# Designing a nanobody against the toxin CcdB

The starting design is a 126-residue nanobody that sits against the bacterial toxin CcdB mainly through its long CDR3 loop. All structures and outcomes here come from computation, and none from experiment.

Target sequence: MARYDFYRNADGNGYLLDVQSDLLEGLNTRVVIPLMPPQIAPVPGRRLNPTFAIDGKDHVMVTQFISAFTASELSDAEGNLSKHHDDIVAALDMLFQGF

Starting nanobody: QVQLVESGGGLVQAGGSLRLSCAASGRTSSPNFMGWYRQAPGKQRELVAAILFDGTLNYGDFVKGRFTISRGNAKNTVYLQMNSLSVEDTAVYYCAAFYFGPSEKDPGKFAFTLYWGQGTQVTVSS

Predicted complex (target, then binder):
């Protein structure tokens, strides 16, 4: 598992995005954010909630639902969103810094 | 095991008001958000209003200030005050609660789950 890996949500449509630094790979916990289909996501904030295409379908990064879980609670990664690094970091900055 | 019980729907004339309520039970933890979605015939279900656990409010664009979501003291109950109703607001209104935590389908895995109520009909007559 690596930063920006995403995992299929076990309980329905959508994914979980790993946003933890690779320098912290040795921890038993991972920090994740839901990637939700737009039809069920909260109304997206401009920088807080970027949208990414996965398998041709848009998903909203619901940054304010950030959570930490044990690494064994994640399945196998479906892919990685590192190409969206700037947008993901901007969303995290909005959550923690406010701008 | 989460159950959502809606009430307050019915028939109302255009320009009128309704107040919907919903209570969640089956978990001791508060949901990450609760809210209301609606589905009109031939349309997809759409977000009407939601309140997040930190009190942040989200409204669908079509609400335009006419509806207000609020939360009860126990934080497992939400209300939707709907004012200035029009025929376009006719739909089934569903309460929803979102939880981020252990999977129901694969215990020991992390997931997010959106629970739905059975829906309450709102009909606006011209």
């Amino acid at each position: 598992m690596a930063r920006y890996d995403f995992y299929r949500n076990a309980d329905g449509n959508g994914y979980l995005l790993d946003v933890q630094s690779d320098l912290l790979e040795g921890l038993n916990t991972r920090v994740v954010i839901p990637l939700m289909p737009p039809q069920i996501a909260p109304v997206p904030g401009r920088r807080l909630n970027p949208t990414f295409a996965i398998d041709g379908k848009d998903h909203v990064m619901v940054t304010q639902f950030i959570s930490a879980f044990t690494a064994s609670e994640l399945s196998d990664a479906e892919g990685n969103l590192s190409k969206h690094h700037d947008d993901i970091v901007a969303a995290l900055d909005m959550l923690f810094q406010g701008f | 095991q989460v159950q959502l019980v809606e009430s307050g729907g019915g028939l109302v004339q255009a320009g009128g008001s309704l107040r919907l309520s919903c209570a969640a039970s089956g978990r001791t933890s508060s949901p990450n958000f609760m809210g209301w979605y609606r589905q009109a015939p031939g349309k997809q279900r759409e977000l009407v209003a939601a309140i997040l656990f930190d009190g942040t409010l989200n409204y669908g664009d079509f609400v335009k200030g006419r509806f207000t979501i609020s939360r009860g003291n126990a934080k497992n109950t939400v209300y939707l005050q709907m004012n200035s109703l029009s025929v376009e607001d006719t739909a089934v209104y569903y309460c929803a609660a979102f939880y981020f935590g252990p999977s129901e389908k694969d215990p020991g895995k992390f997931a997010f789950t959106l629970y739905w109520g059975q829906g309450t009909q709102v009909t606006v007559s011209s």

Numbering is sequential along each chain, with no antibody scheme applied. The binder's F33, F98, F100, F110 and F112 cover a largely hydrophobic target surface that includes L16, P34, M36, F65 and F69. Binder framework residues Y37 and L47 meet the target loop carrying I40 and P42, while several CDR3 residues hydrogen bond to the target's D11.

1. What happens with F to S at position 33 and Y to H at position 59? Result: The mutant ranks far lower than the starting design. Binder F33, in CDR1, rests against target P42 and F65, whereas Y59, in CDR2, only grazes target V43. The mutant cannot be placed reliably, so its contacts are unknown. Losing the ring at 33 is the likelier cause, though the edits are not tested separately.

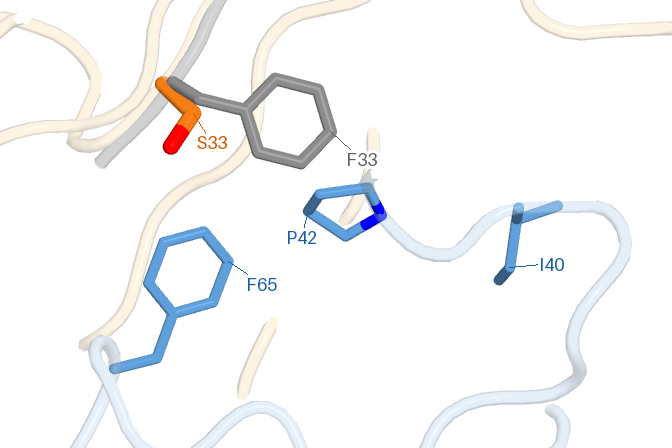
F to S at position 33, overlaid on the earlier pose, with the old side chain gray, the new one orange and target I40, P42 and F65 blue. Dashes in these pictures mark polar contacts in a single prediction; the description keeps to bonds found in a majority of the models.

2. How does CDR3 respond to F to S at position 98 and F to Y at position 100? Result: This pair also ranks far lower than the start. Originally, binder F98 lies against target M36 and F65, and binder F100 against target L16, P34, F65 and S67. No dependable model of the new complex emerges, but a small, polar serine plausibly leaves hydrophobic surface uncovered.

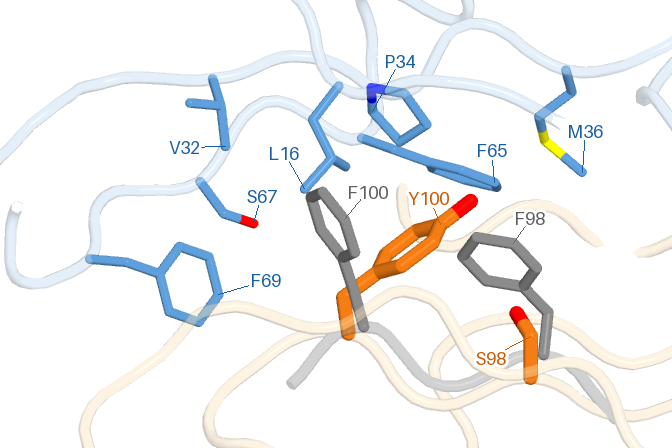
F to S at position 98 and F to Y at position 100, overlaid on the earlier pose near target M36, F65 and S67.

3. What about S to N at position 103 with A to D at position 111? Result: The design ranks far lower, and the start remains the running best. Both CDR3 residues meet target D11, the serine by a hydrogen bond and the alanine by packing. The mutant's position on the target is uncertain, but an aspartate at 111 would be expected to repel D11.

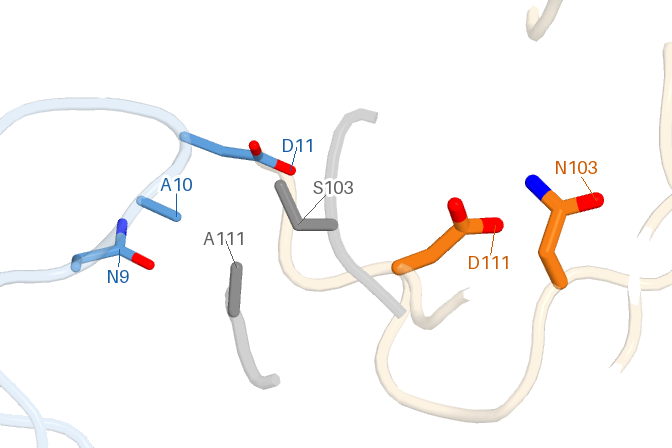
S to N at position 103 and A to D at position 111, overlaid on the earlier pose beside target N9, A10 and D11.

4. What follows from N to L at position 32 and F to R at position 110? Result: The mutant ranks higher, and both edits carry forward. In CDR1, leucine packs against target F65, which asparagine only brushed. In CDR3, arginine gives up target V32, keeps F69 and the backbone pairing with E73, and adds a salt bridge to E73. Binder F100 loses touch with target F65. The gain could reflect the leucine's packing, the charge pairing or both.

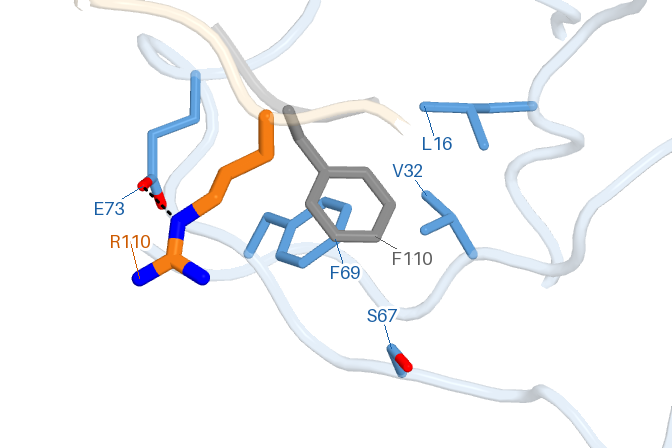
F to R at position 110, with target V32, F69 and E73.

5. What does F to M at position 98 do alone? Result: It ranks about level with the running best and is not kept. Methionine holds target M36 but lets go of F65, and binder Y37 loses its packing and hydrogen bond with target I40. A flexible hydrophobic chain appears able to stand in for the ring, although the contacts do not show why these losses cost so little.

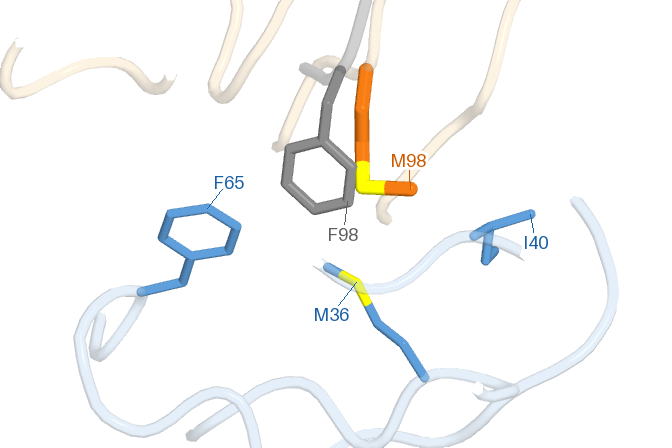
F to M at position 98, with target M36, I40 and F65.

6. How do N to D at position 58 and K to D at position 105 fare? Result: Together they rank lower. In CDR2, residue 58 keeps its hydrogen bond to the backbone of target V43 but stops packing there. Residue 105 still bonds to target D11 through its own backbone, yet now brings a negative charge close to that aspartate. Repulsion is a reasonable suspect, alongside the lost packing.

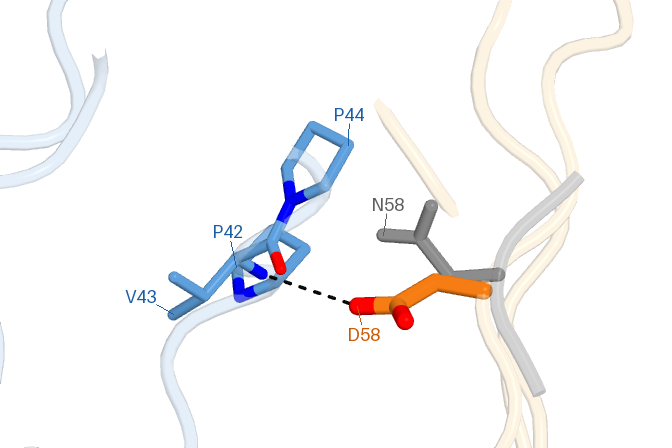
N to D at position 58, with target P42, V43 and P44.

7. Where do L to D at position 52 and F to Y at position 100 lead? Result: This mutant ranks higher and becomes the running best. Binder D52, in CDR2, touches target F65 as leucine did. Y100 retains the ring's contacts with target S67 and F69 and adds a hydrogen bond to the backbone of A68. Binder F112 gains target S67, while R110 loses its salt bridge. The new bond may help, but neither edit is isolated. That tyrosine is tolerated here points toward S98 as the trouble in mutant 2.

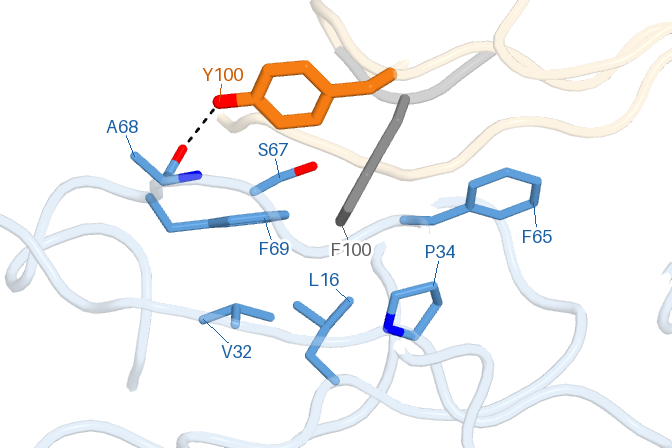
F to Y at position 100, with target S67, A68 and F69.

8. What comes of N to L at position 58 and E to K at position 104? Result: The pair ranks lower. Binder N58, by now resting on target P42, gives way to a leucine that contacts P44. Residue 104 keeps its backbone bond to target D11, with no salt bridge from the lysine. Binder D52 and F112 lose target F65 and S67 respectively, which may contribute to the drop.

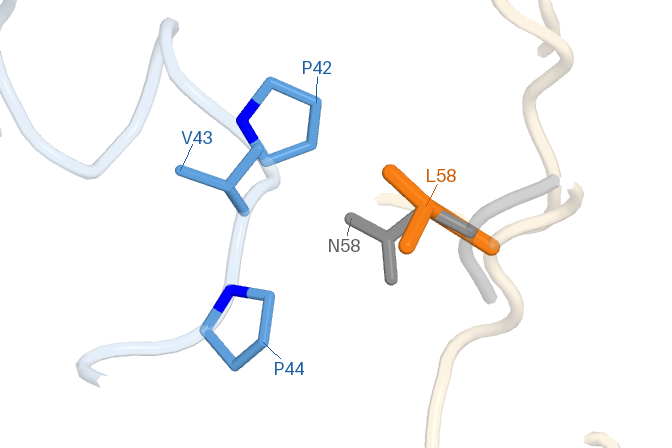
N to L at position 58, with target P42, V43 and P44.

9. How does F to M at position 98 behave alongside D52 and Y100? Result: Here it ranks higher and joins the running best. Methionine again keeps target M36 and releases F65. Binder Y100 moves its hydrogen bond from the backbone of target A68 to that of F65, and binder K109 gains packing with target E73 and a bond to the backbone of S72. Binder R110 loses a hydrogen bond to E73, and F112 leaves S67. Unlike in mutant 5, Y37 keeps its hold on target I40, so the value of this edit seems to depend on its surroundings.

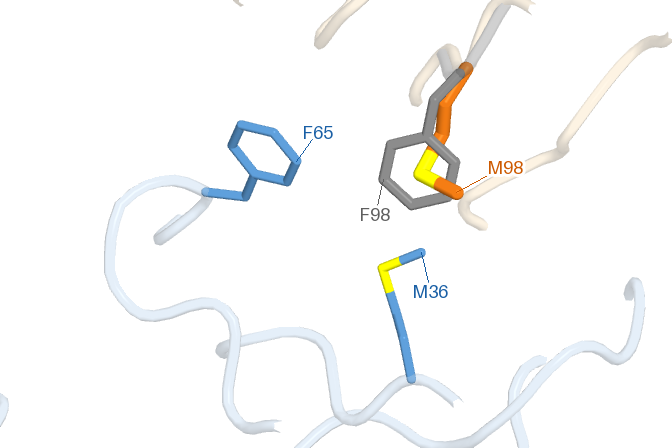
F to M at position 98, with target M36 and F65.

10. What is the effect of K to L at position 109? Result: The ranking is essentially unchanged, and lysine stays. Leucine contacts the same target residues, A10, E73 and L74, but lacks lysine's hydrogen bonds to the backbones of S72 and L74. This suggests that those bonds add little overall, perhaps because water can satisfy the same groups.

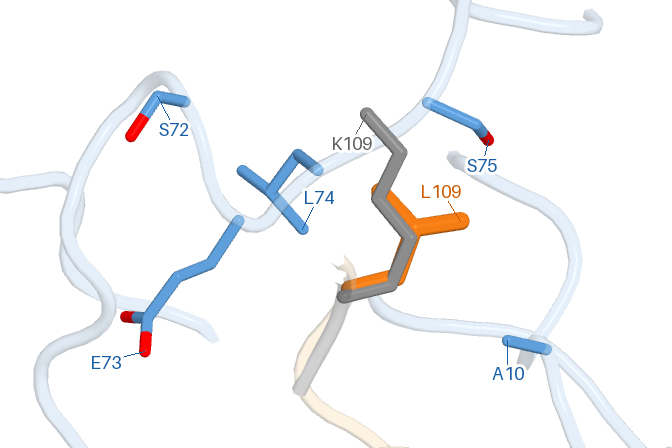
K to L at position 109, with target A10, S72, E73 and L74.

11. What about S to F at position 29 with M to L at position 98? Result: This combination ranks lower. Residue 29, in CDR1, makes no lasting target contact in either form. Leucine at 98 trades target M36 for F65. Binder Y100 shifts its bond back to target A68, and K109 loses the contacts it gained in mutant 9. The branched leucine may fit less well than methionine, though an indirect effect from position 29 remains possible.

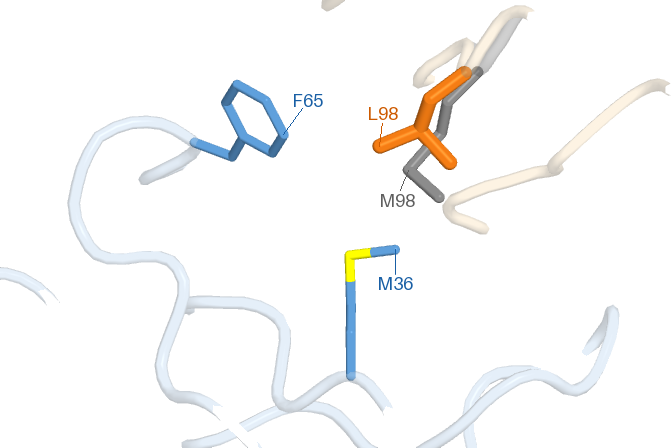
M to L at position 98, with target M36 and F65.

12. How do F to H at position 33 and Y to L at position 100 compare with the running best? Result: They rank lower. Histidine still touches target P42 and F65. Leucine keeps target F69 but loses S67 and the hydrogen bond to F65. Binder Y37 and L47 also come away from target I40 and P42, and new contacts from K105 and R110 apparently fail to compensate. Either edit could be responsible.

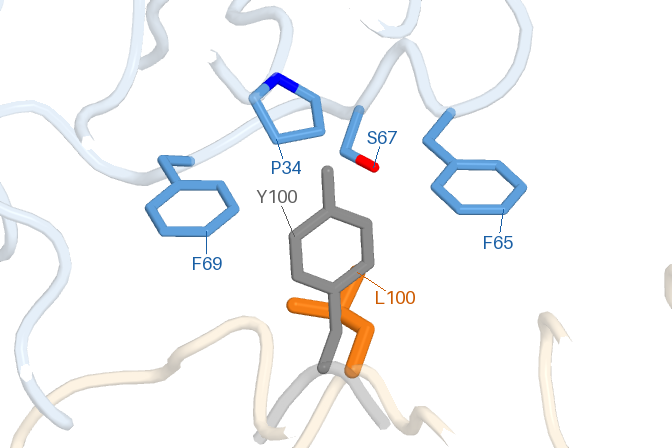
Y to L at position 100, with target F65, S67 and F69.

13. What happens with E to R at position 104 and K to I at position 105? Result: The mutant ranks lower. Both positions keep their backbone hydrogen bonds to target D11, and isoleucine adds packing against it, so the contacts do not explain the decline. As in mutant 8, a positive side chain at 104 forms no salt bridge with that aspartate.

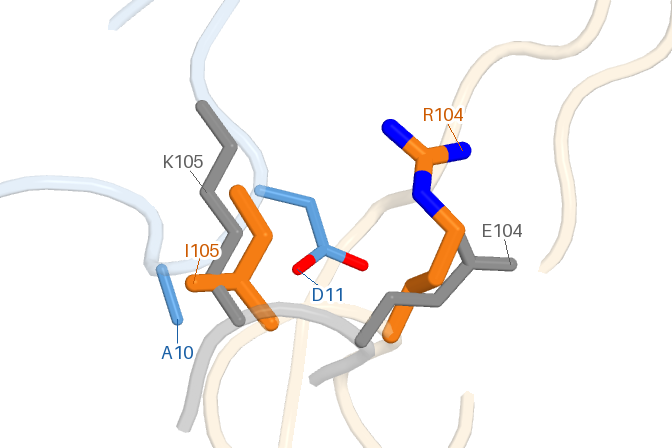
E to R at position 104 and K to I at position 105, with target A10 and D11.

14. What does M to W at position 98 change? Result: Tryptophan ranks lower than methionine. It retains target M36 and reaches I40 with both packing and a hydrogen bond to its backbone. However, binder Y37, L47 and D52 stop packing against target I40, P42 and F65 respectively. The bulky ring probably makes its own contacts at its neighbours' expense.

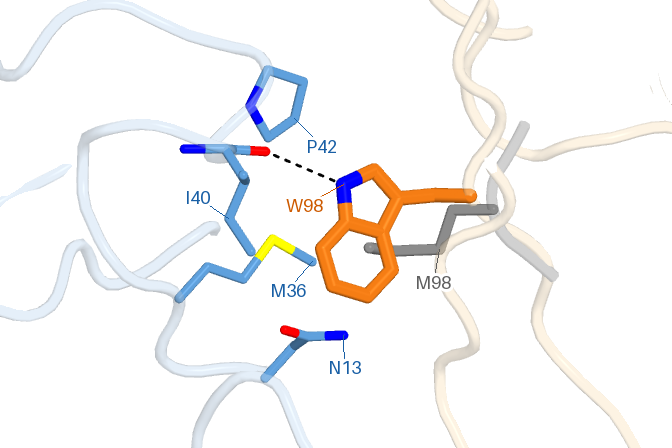
M to W at position 98, with target M36, I40 and P42.

15. Where do Y to F at position 100 and K to L at position 109 land? Result: They rank about the same as the running best, and neither is adopted. Phenylalanine keeps target S67 and F69 without the bond to F65, while leucine retains only target E73. Binder D52 loses target F65, and F112 exchanges target N9 and G14 for F69. The tyrosine hydroxyl therefore looks dispensable here, a reason for caution in crediting it for mutant 7.

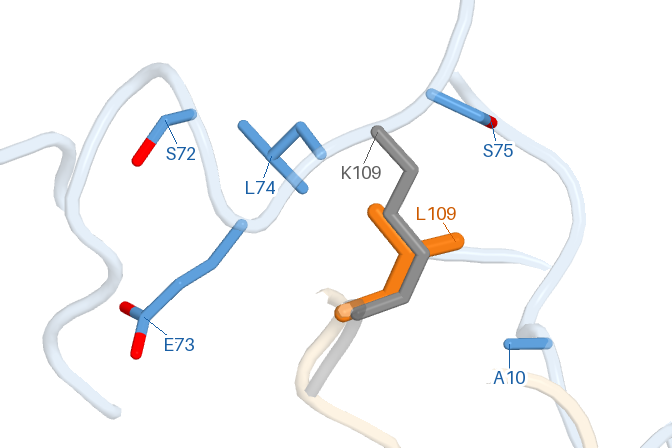
K to L at position 109, with target S72, E73 and L74.

16. How about K to M at position 109 and F to Y at position 112? Result: The design ranks lower. Methionine stays against target E73 and L74 but loses A10 and lysine's hydrogen bonds. Tyrosine bonds to target S67 and the F65 backbone and touches F69, while giving up packing with N9, N13, G14 and M36. Since position 109 tolerates leucine, the shifted ring at 112 is the likelier cause, though this is not isolated.

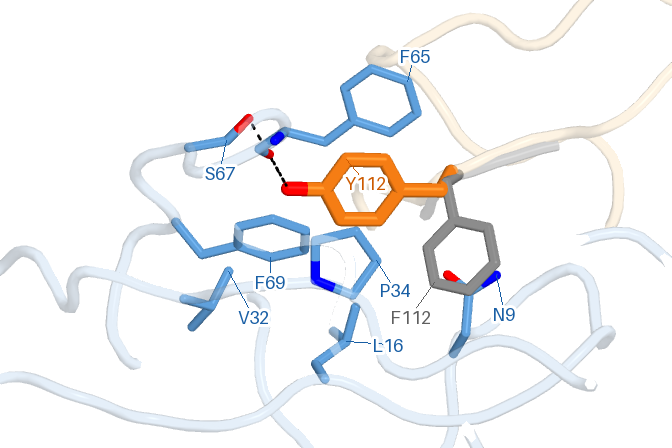
F to Y at position 112, with target N9, L16, P34, F65 and S67.

17. What do A to V at position 111 and L to V at position 114 bring? Result: The ranking holds about steady, and the running best stands. Binder V111 adds target N9 to its contacts with A10 and D11. The shorter V114 only skims target I40, where leucine packed, and binder T113 loses its hold on D11. Gains and losses may simply cancel.

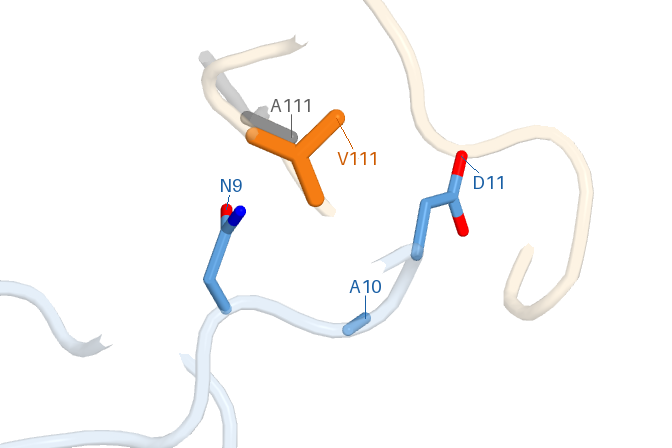
A to V at position 111, with target N9, A10 and D11.

The best design overall is mutant 9, which ranks far higher than the start and has a confidently predicted interface. It carries N to L at position 32, L to D at position 52, F to M at position 98, F to Y at position 100 and F to R at position 110.

Final nanobody: QVQLVESGGGLVQAGGSLRLSCAASGRTSSPLFMGWYRQAPGKQRELVAAIDFDGTLNYGDFVKGRFTISRGNAKNTVYLQMNSLSVEDTAVYYCAAMYYGPSEKDPGKRAFTLYWGQGTQVTVSS

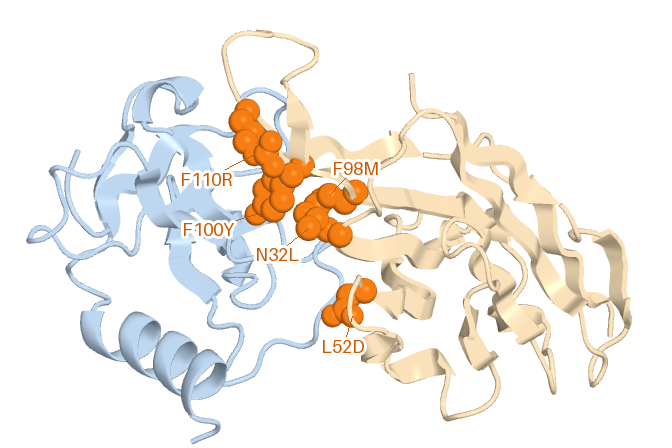
The final complex, with the target pale blue, the binder pale orange and the side chains that differ from the start as orange spheres.

So what does CcdB want from a binder? The predictions favor well-fitted hydrophobic cover. Binder L32 and F33 lie over target F65, and an aromatic ring at 100, tyrosine or phenylalanine, meets target S67 and F69. Phenylalanine at 112 spans target L16, P34 and M36. In the final context, position 98 does best with methionine, which reaches M36 while leaving binder Y37 and L47 seated on target I40 and P42.

On the polar side, the predictions favor keeping the hydrogen bonds to target D11 from binder S103 and the backbone of 104 and 105, with a small, uncharged residue at 111. Arginine at 110 appears to suit target F69 and E73, although it arrives with another edit and its salt bridge does not persist. Position 109 accepts lysine or leucine.

The predictions disfavor tryptophan at 98 and, on the evidence of paired edits, serine at 33 or 98, leucine at 98 or 100, tyrosine at 112, aspartate at 105 or 111, a positive charge at 104 and replacement of N58. An extra hydrogen bond is a poor guide to predicted binding when it displaces the packing around it.